Biochemist: The target is an element excision factor XisI family protein from Xanthocytophaga: MATLEKEKKGVKSKLEAKQKTIKEVLTSYTKGGYGNTKDLKNVAVFDDERSRYLVMVQGLDKEGQRINDIFCHVEILTDGIILIMENNSDEEITEDLVKKGIKREEITNTNLLFYS

The starting minibinder is: MSRRIRRLAEEFFERHIAPELEDYFSSGSEFARVIDPNEVVAEIFKQFLEYLEEYSPEEAEEILEDSYLRMQLRVKFKHRYEEFVRSQ

Here is the predicted structure of the unmutated complex.
């Protein structure tokens, strides 16, 4: 009983650390703007329960068109692997996560499941 | 994005990227299909900018100065790459 509870607490603590790191990195992508316009911004959308983390671009472009696009989309899989589901940005998400202490082997960019 | 940049991107993909991809998939095995699409798109975008710096420098400068425009281009090249892969 105590050994199983200790293992569960250790797994949950490791998950929470990954979630925190992902949110820190993605939040850093929301601190800038898009040139001289105040009408576009990056907006974070975080779901810890499902381990799904998005940054969206929202607002109006230079032509006044309504924008609601994915900047990036990151998930933590059930085995603890971080999947970069989508990256439409100039940011090096893998490297930013590694700089914050995530092991490179725990990050994947492959979309084999989406192409097979 | 402007109609001119959109047209330049579409023409670039059709004339310069699609033939290279056809050669790559023709010469490769199923291993060619496991390449990270984000890396492919990043390479396509890099080659597009290099092309524009030589042949359409005003548009290259516009792209370099506008991070949302760069994102739009990455999405466009991603969609074209995905269409190409599905057609193989």
């Amino acid at each position: 009983m105590a050994t199983l509870e200790k293992e569960k607490k250790g797994v949950k603590s490791k998950l929470e650390a990954k979630q925190k790191t992902i949110k820190e990195v993605l939040t850093s992508y929301t601190k800038g703007g898009y040139g001289n316009t105040k009408d576009l911004k990056n907006v974070a959308v975080f779901d810890d329960e499902r381990s799904r983390y998005l940054v969206m671009v929202q607002g109006l472009d230079k032509e006044g068109q309504r924008i609601n696009d994915i900047f990036c989309h990151v998930e933590i899989l059930t085995d603890g692997i971080i999947l970069i589901m989508e990256n439409n940005s100039d940011e090096e998400i893998t490297e930013d996560l590694v700089k914050k202490g995530i092991k490179r082997e725990e990050i994947t960019n492959t979309n084999l499941l989406f192409y097979s | 994005m402007s109609r001119r940049i959109r047209r330049l991107a579409e023409e670039f993909f059709e004339r310069h990227i699609a033939p290279e991809l056809e050669d790559y998939f023709s010469s490769g095995s199923e291993f060619a299909r496991v390449i990270d699409p984000n890396e492919v798109v990043a390479e396509i975008f890099k080659q597009f900018l290099e092309y524009l710096e030589e042949y359409s420098p005003e548009e290259a400068e516009e792209i370099l100065e506008d991070s949302y425009l760069r994102m739009q281009l990455r999405v466009k090249f991603k969609h074209r790459y995905e269409e190409f892969v599905r057609s193989q």

Structural biologist: The structures are computed, and every effect on binding is a prediction that no experiment has tested.

Biochemist: What does K78→R do to the binder?

Structural biologist: K78, on helix 5, forms a salt bridge with target E86 and a hydrogen bond with target N88. Predicted binding holds level, so the start remains our baseline, the best design so far. Arginine makes both of the same bonds.

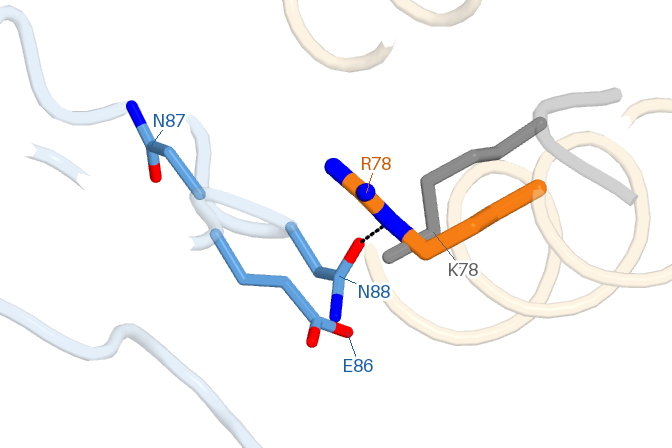
K78→R is shown with the old side chain gray, the new one orange, and target E86, N87 and N88 blue. Each close-up shows one of several predicted models, with close polar atoms joined by dashes; a bond that most other predictions lack is treated as absent in the text.

Biochemist: And V34→F?

Structural biologist: This helix 2 valine rests against target L112. The mutant ties in silico and is set aside. Phenylalanine meets target L113 instead, apparently trading one hydrophobic contact for another.

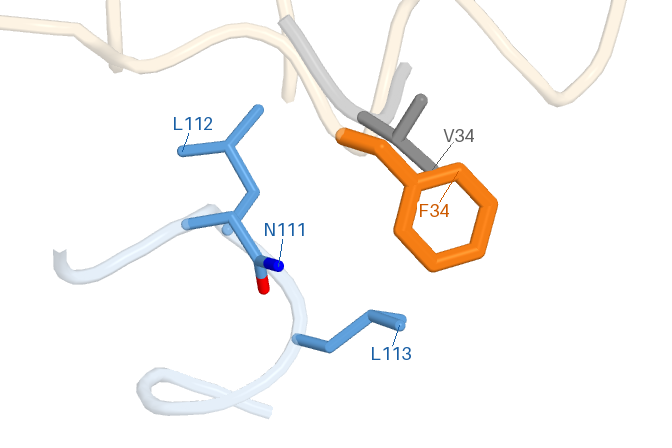
V34→F is shown with target N111, L112 and L113.

Biochemist: What about R74→Q + V85→L?

Structural biologist: On helix 5, R74 pairs with target D90, while V85 grazes target Y115. The mutant underperforms in silico and is dropped. Its placement on the target is too uncertain to interpret, so blaming a lost salt bridge is only a guess.

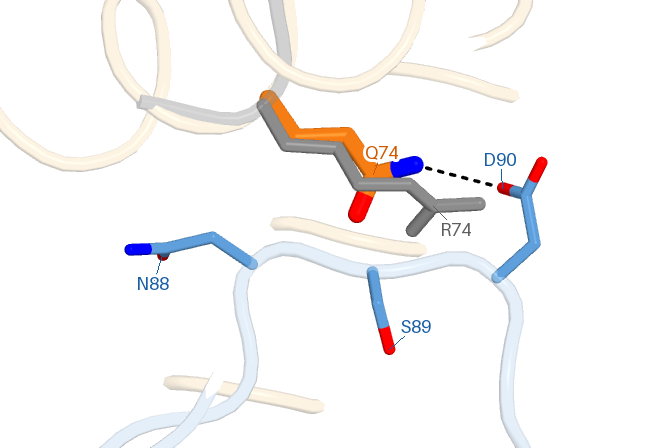
R74→Q is shown with target N88, S89 and D90.

Biochemist: How does I35→A + V75→I fare?

Structural biologist: Loop residue I35 has no consistent partner, and V75 on helix 5 touches target N88. The pair is predicted to boost binding and becomes the baseline. Alanine skims target T110, N111 and L112, while isoleucine reaches target D69 as well as N88. The larger side chain at 75 may fit more snugly, but either change could be responsible.

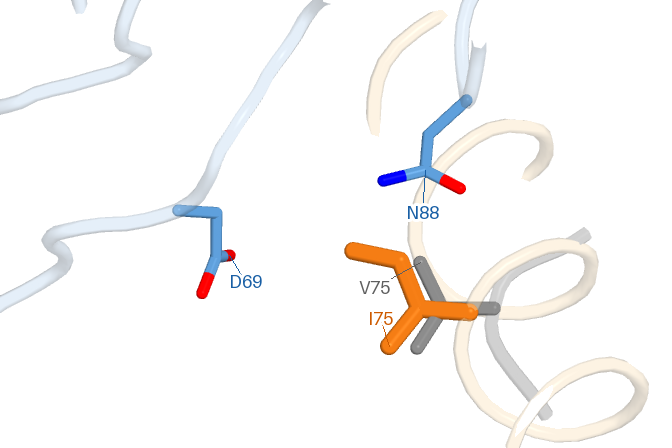
V75→I is shown with target D69 and N88.

Biochemist: What happens with Y68→F?

Structural biologist: Y68, on helix 5, nestles among target Y34, L40, V57 and I67 and hydrogen-bonds to target D69. Predicted binding is about the same, so tyrosine stays. Phenylalanine keeps the packing without the bond, suggesting that the hydroxyl adds little.

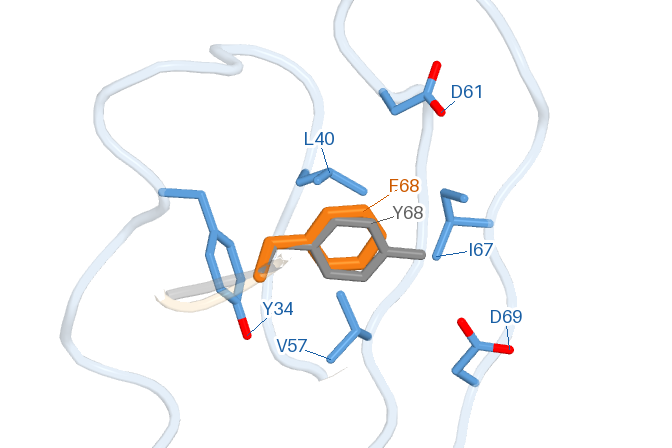
Y68→F is shown with target Y34, L40, V57, I67 and D69.

Biochemist: And M71→I, a turn along that helix?

Structural biologist: Methionine lies against target V57, D69, F71 and N88. This mutant outperforms the baseline in silico and replaces it. Isoleucine keeps target F71 and N88 and exchanges the others for target Y34. A less flexible hydrophobic side chain may suit those aromatic rings.

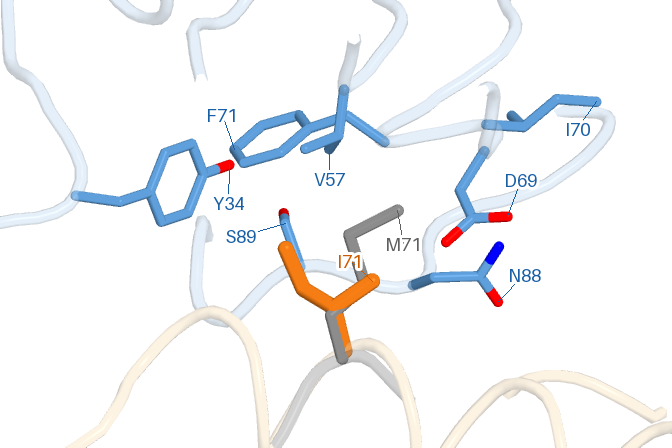
M71→I is shown with target Y34, V57, D69, F71 and N88.

Biochemist: What about Y51→F?

Structural biologist: Y51, on helix 3, makes no lasting contact with the target. The change is neutral in silico and is not kept. Phenylalanine finds no partner either, which probably explains the result.

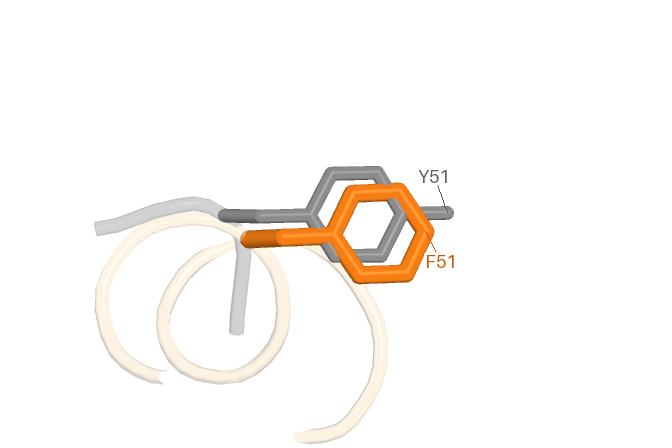
Y51→F is shown with no target residue near enough to draw.

Biochemist: How about D36→L + R70→I?

Structural biologist: Loop residue D36 touches target N109, and R70 on helix 5 forms a salt bridge with target D90. The pair is predicted to diminish binding sharply, so the baseline stands. Leucine spreads across target N109, T110 and N111, but isoleucine only brushes target N88 and D90. Losing the bridge or placing leucine among polar groups could be costly; this mutant cannot separate the two.

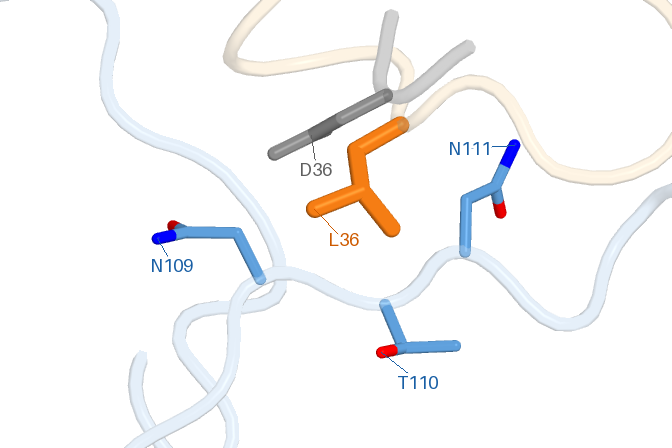
D36→L is shown with target N109, T110 and N111.

Biochemist: What comes of I71→T + R74→K?

Structural biologist: I71 contacts target Y34, F71 and N88, while R74 lies along target N88 and pairs with target D90. The mutant underperforms badly in silico and is discarded. Lysine preserves the salt bridge, and both new residues hydrogen-bond to the target backbone, but threonine loses both aromatic partners. That lost packing is a plausible cause, though lysine may contribute.

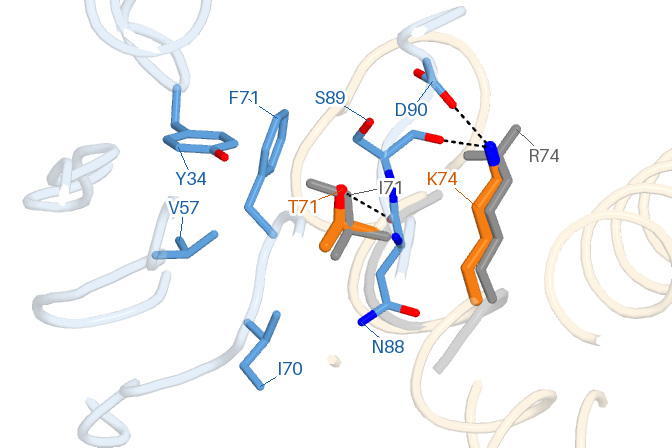
I71→T + R74→K is shown with target Y34, F71, N88, S89 and D90.

Biochemist: And K78→E?

Structural biologist: In the current baseline, K78 simply rests against target E86. The change is predicted to diminish binding, so lysine stays. Glutamate still touches that acidic residue, and the two negative charges probably repel.

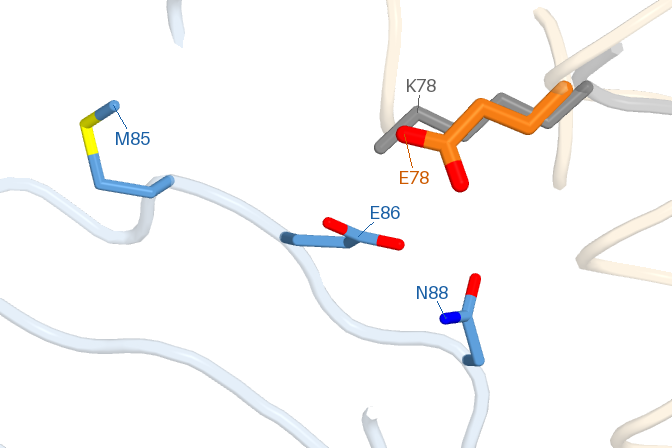
K78→E is shown with target M85, E86 and N88.

Biochemist: What does K78→R do on this baseline?

Structural biologist: The lysine touches target E86 but lacks the bonds it has in the starting design. Here arginine outperforms it in silico and is carried forward. It restores the salt bridge to target E86 and the hydrogen bond to target N88. That may be why a once neutral change now helps: it supplies bonds that are missing.

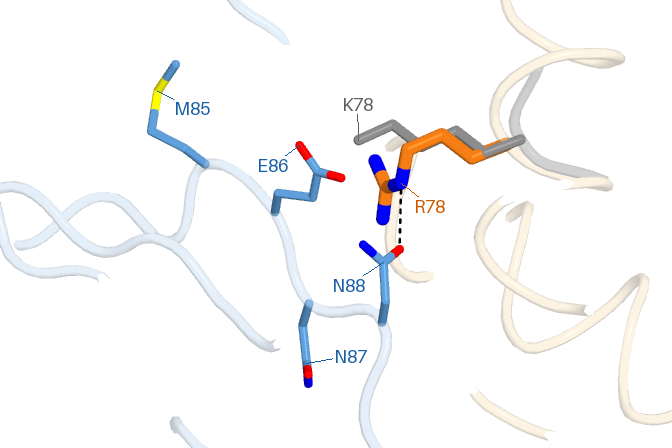
K78→R is shown with target M85, E86, N87 and N88.

Biochemist: How does E82→R fare?

Structural biologist: E82, on helix 5, just reaches target L113. In silico the mutant underperforms, leaving the baseline unchanged. Arginine presses against that leucine, but the binder shifts, and its D36 and P37 lose target N109 and N111. Those losses may outweigh a new salt bridge from binder R15 to target E92.

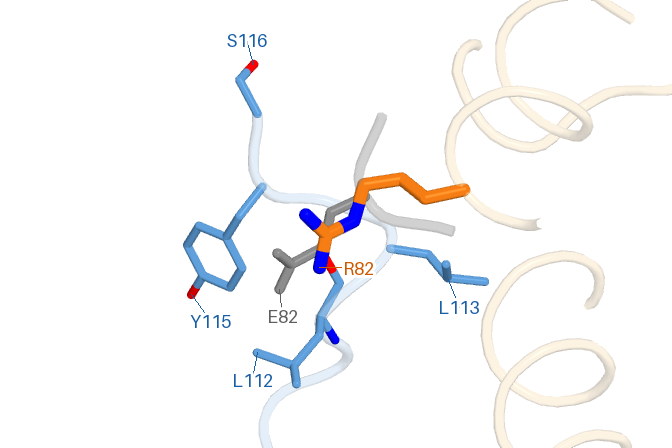
E82→R is shown with target L112, L113, Y115 and S116.

Biochemist: What about P37→A + Y81→L?

Structural biologist: P37 on helix 3 touches target N111, and Y81 on helix 5 has no stable partner. Together the changes are predicted to boost binding, and both join the baseline. Alanine makes a backbone hydrogen bond with target T110, plausibly using the amide hydrogen that proline lacks, and touches target Y115. Leucine settles against target L112 and Y115, while binder F31 and A35 also close around that L112. Better coverage of this hydrophobic patch may help, though neither change can be credited alone.

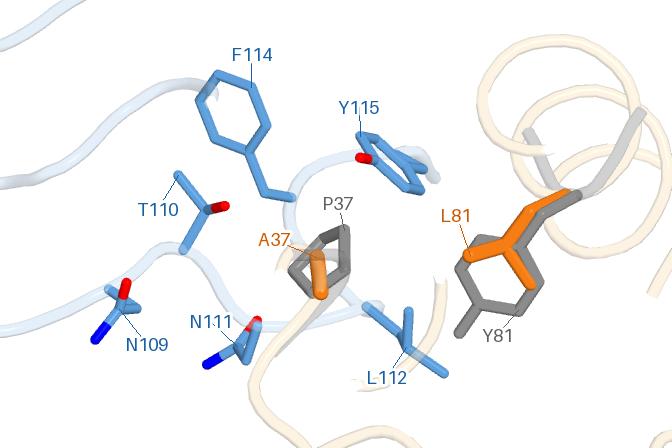
P37→A + Y81→L is shown with target T110, N111, L112 and Y115.

Biochemist: And R86→S?

Structural biologist: R86, near the binder's end, hydrogen-bonds to the backbone of target Y115. The mutant matches the baseline in silico, so arginine remains. Serine makes only glancing contact there, suggesting that the bond is dispensable.

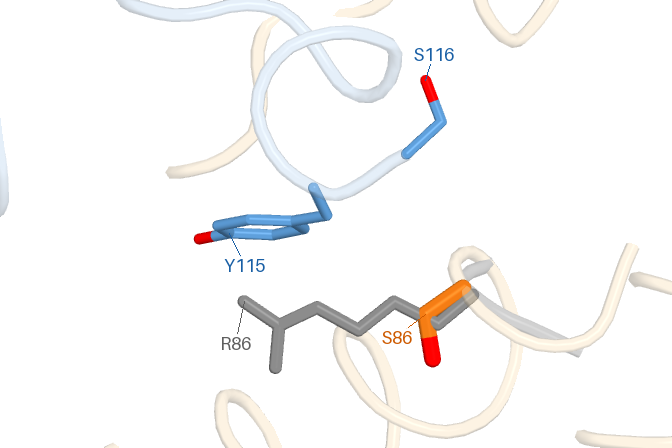
R86→S is shown with target Y115 and S116.

Biochemist: What happens with R33→N?

Structural biologist: R33, on helix 2, leans on target L113 and bonds to target N111 through its own backbone. Predicted binding hardly moves, and the baseline stays. Asparagine keeps both contacts, which apparently need no positive charge.

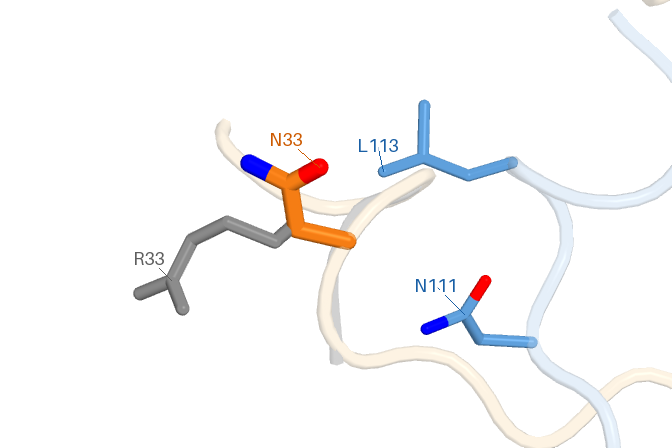
R33→N is shown with target N111 and L113.

Biochemist: What does E82→R do on this baseline?

Structural biologist: E82 now lies against target Y115. The change is predicted to diminish binding greatly and is rejected. Arginine again meets target L113 and the binder shifts, separating its F31 and R33 from target N111, L112 and L113. New contacts elsewhere seem unable to compensate.

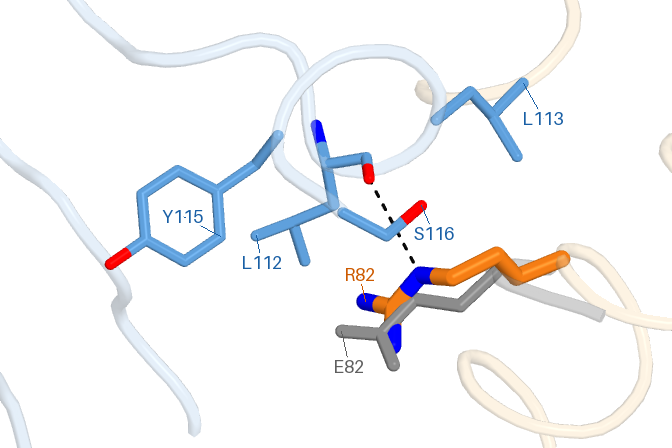
E82→R is shown with target L112, L113, Y115 and S116.

Biochemist: Which design is best overall?

Structural biologist: The one carrying I35→A + P37→A + M71→I + V75→I + K78→R + Y81→L. It far outperforms the start in silico, and its interface is modeled with confidence.

Its sequence is: MSRRIRRLAEEFFERHIAPELEDYFSSGSEFARVADANEVVAEIFKQFLEYLEEYSPEEAEEILEDSYLRIQLRIKFRHRLEEFVRSQ

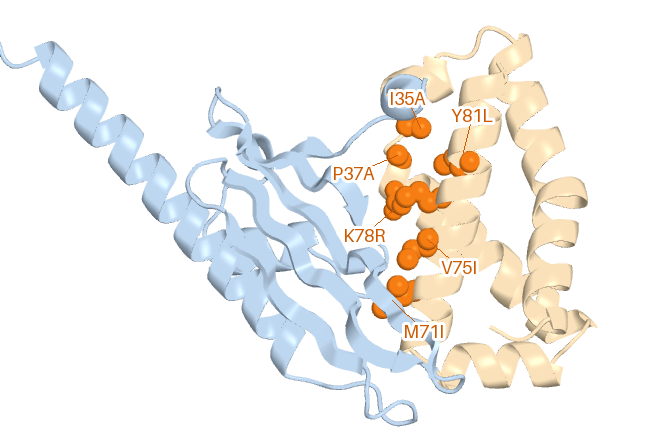
The whole complex is shown with the target pale blue, the binder pale orange, and side chains that differ from the start as orange spheres.

Biochemist: So what does this target want from a binder?

Structural biologist: The predictions favor a helix 5 that combines hydrophobic packing with positive charge. That means an aromatic ring at binder position 68 for target Y34, L40, V57 and I67, and isoleucine at 71 for target Y34 and F71. Binder arginines at 70 and 74 pair with target D90, and another at 78 pairs with target E86.

They also favor binder alanines at 35 and 37 and leucine at 81 along the target stretch from T110 to Y115, plus isoleucine at 75 beside target D69 and N88, although the evidence for these comes from paired changes.

The predictions argue against glutamate at binder position 78 and arginine at 82. With less certainty about the individual cause, they also disfavor a polar residue at 71, leucine at 36, and removing either positive charge that faces target D90.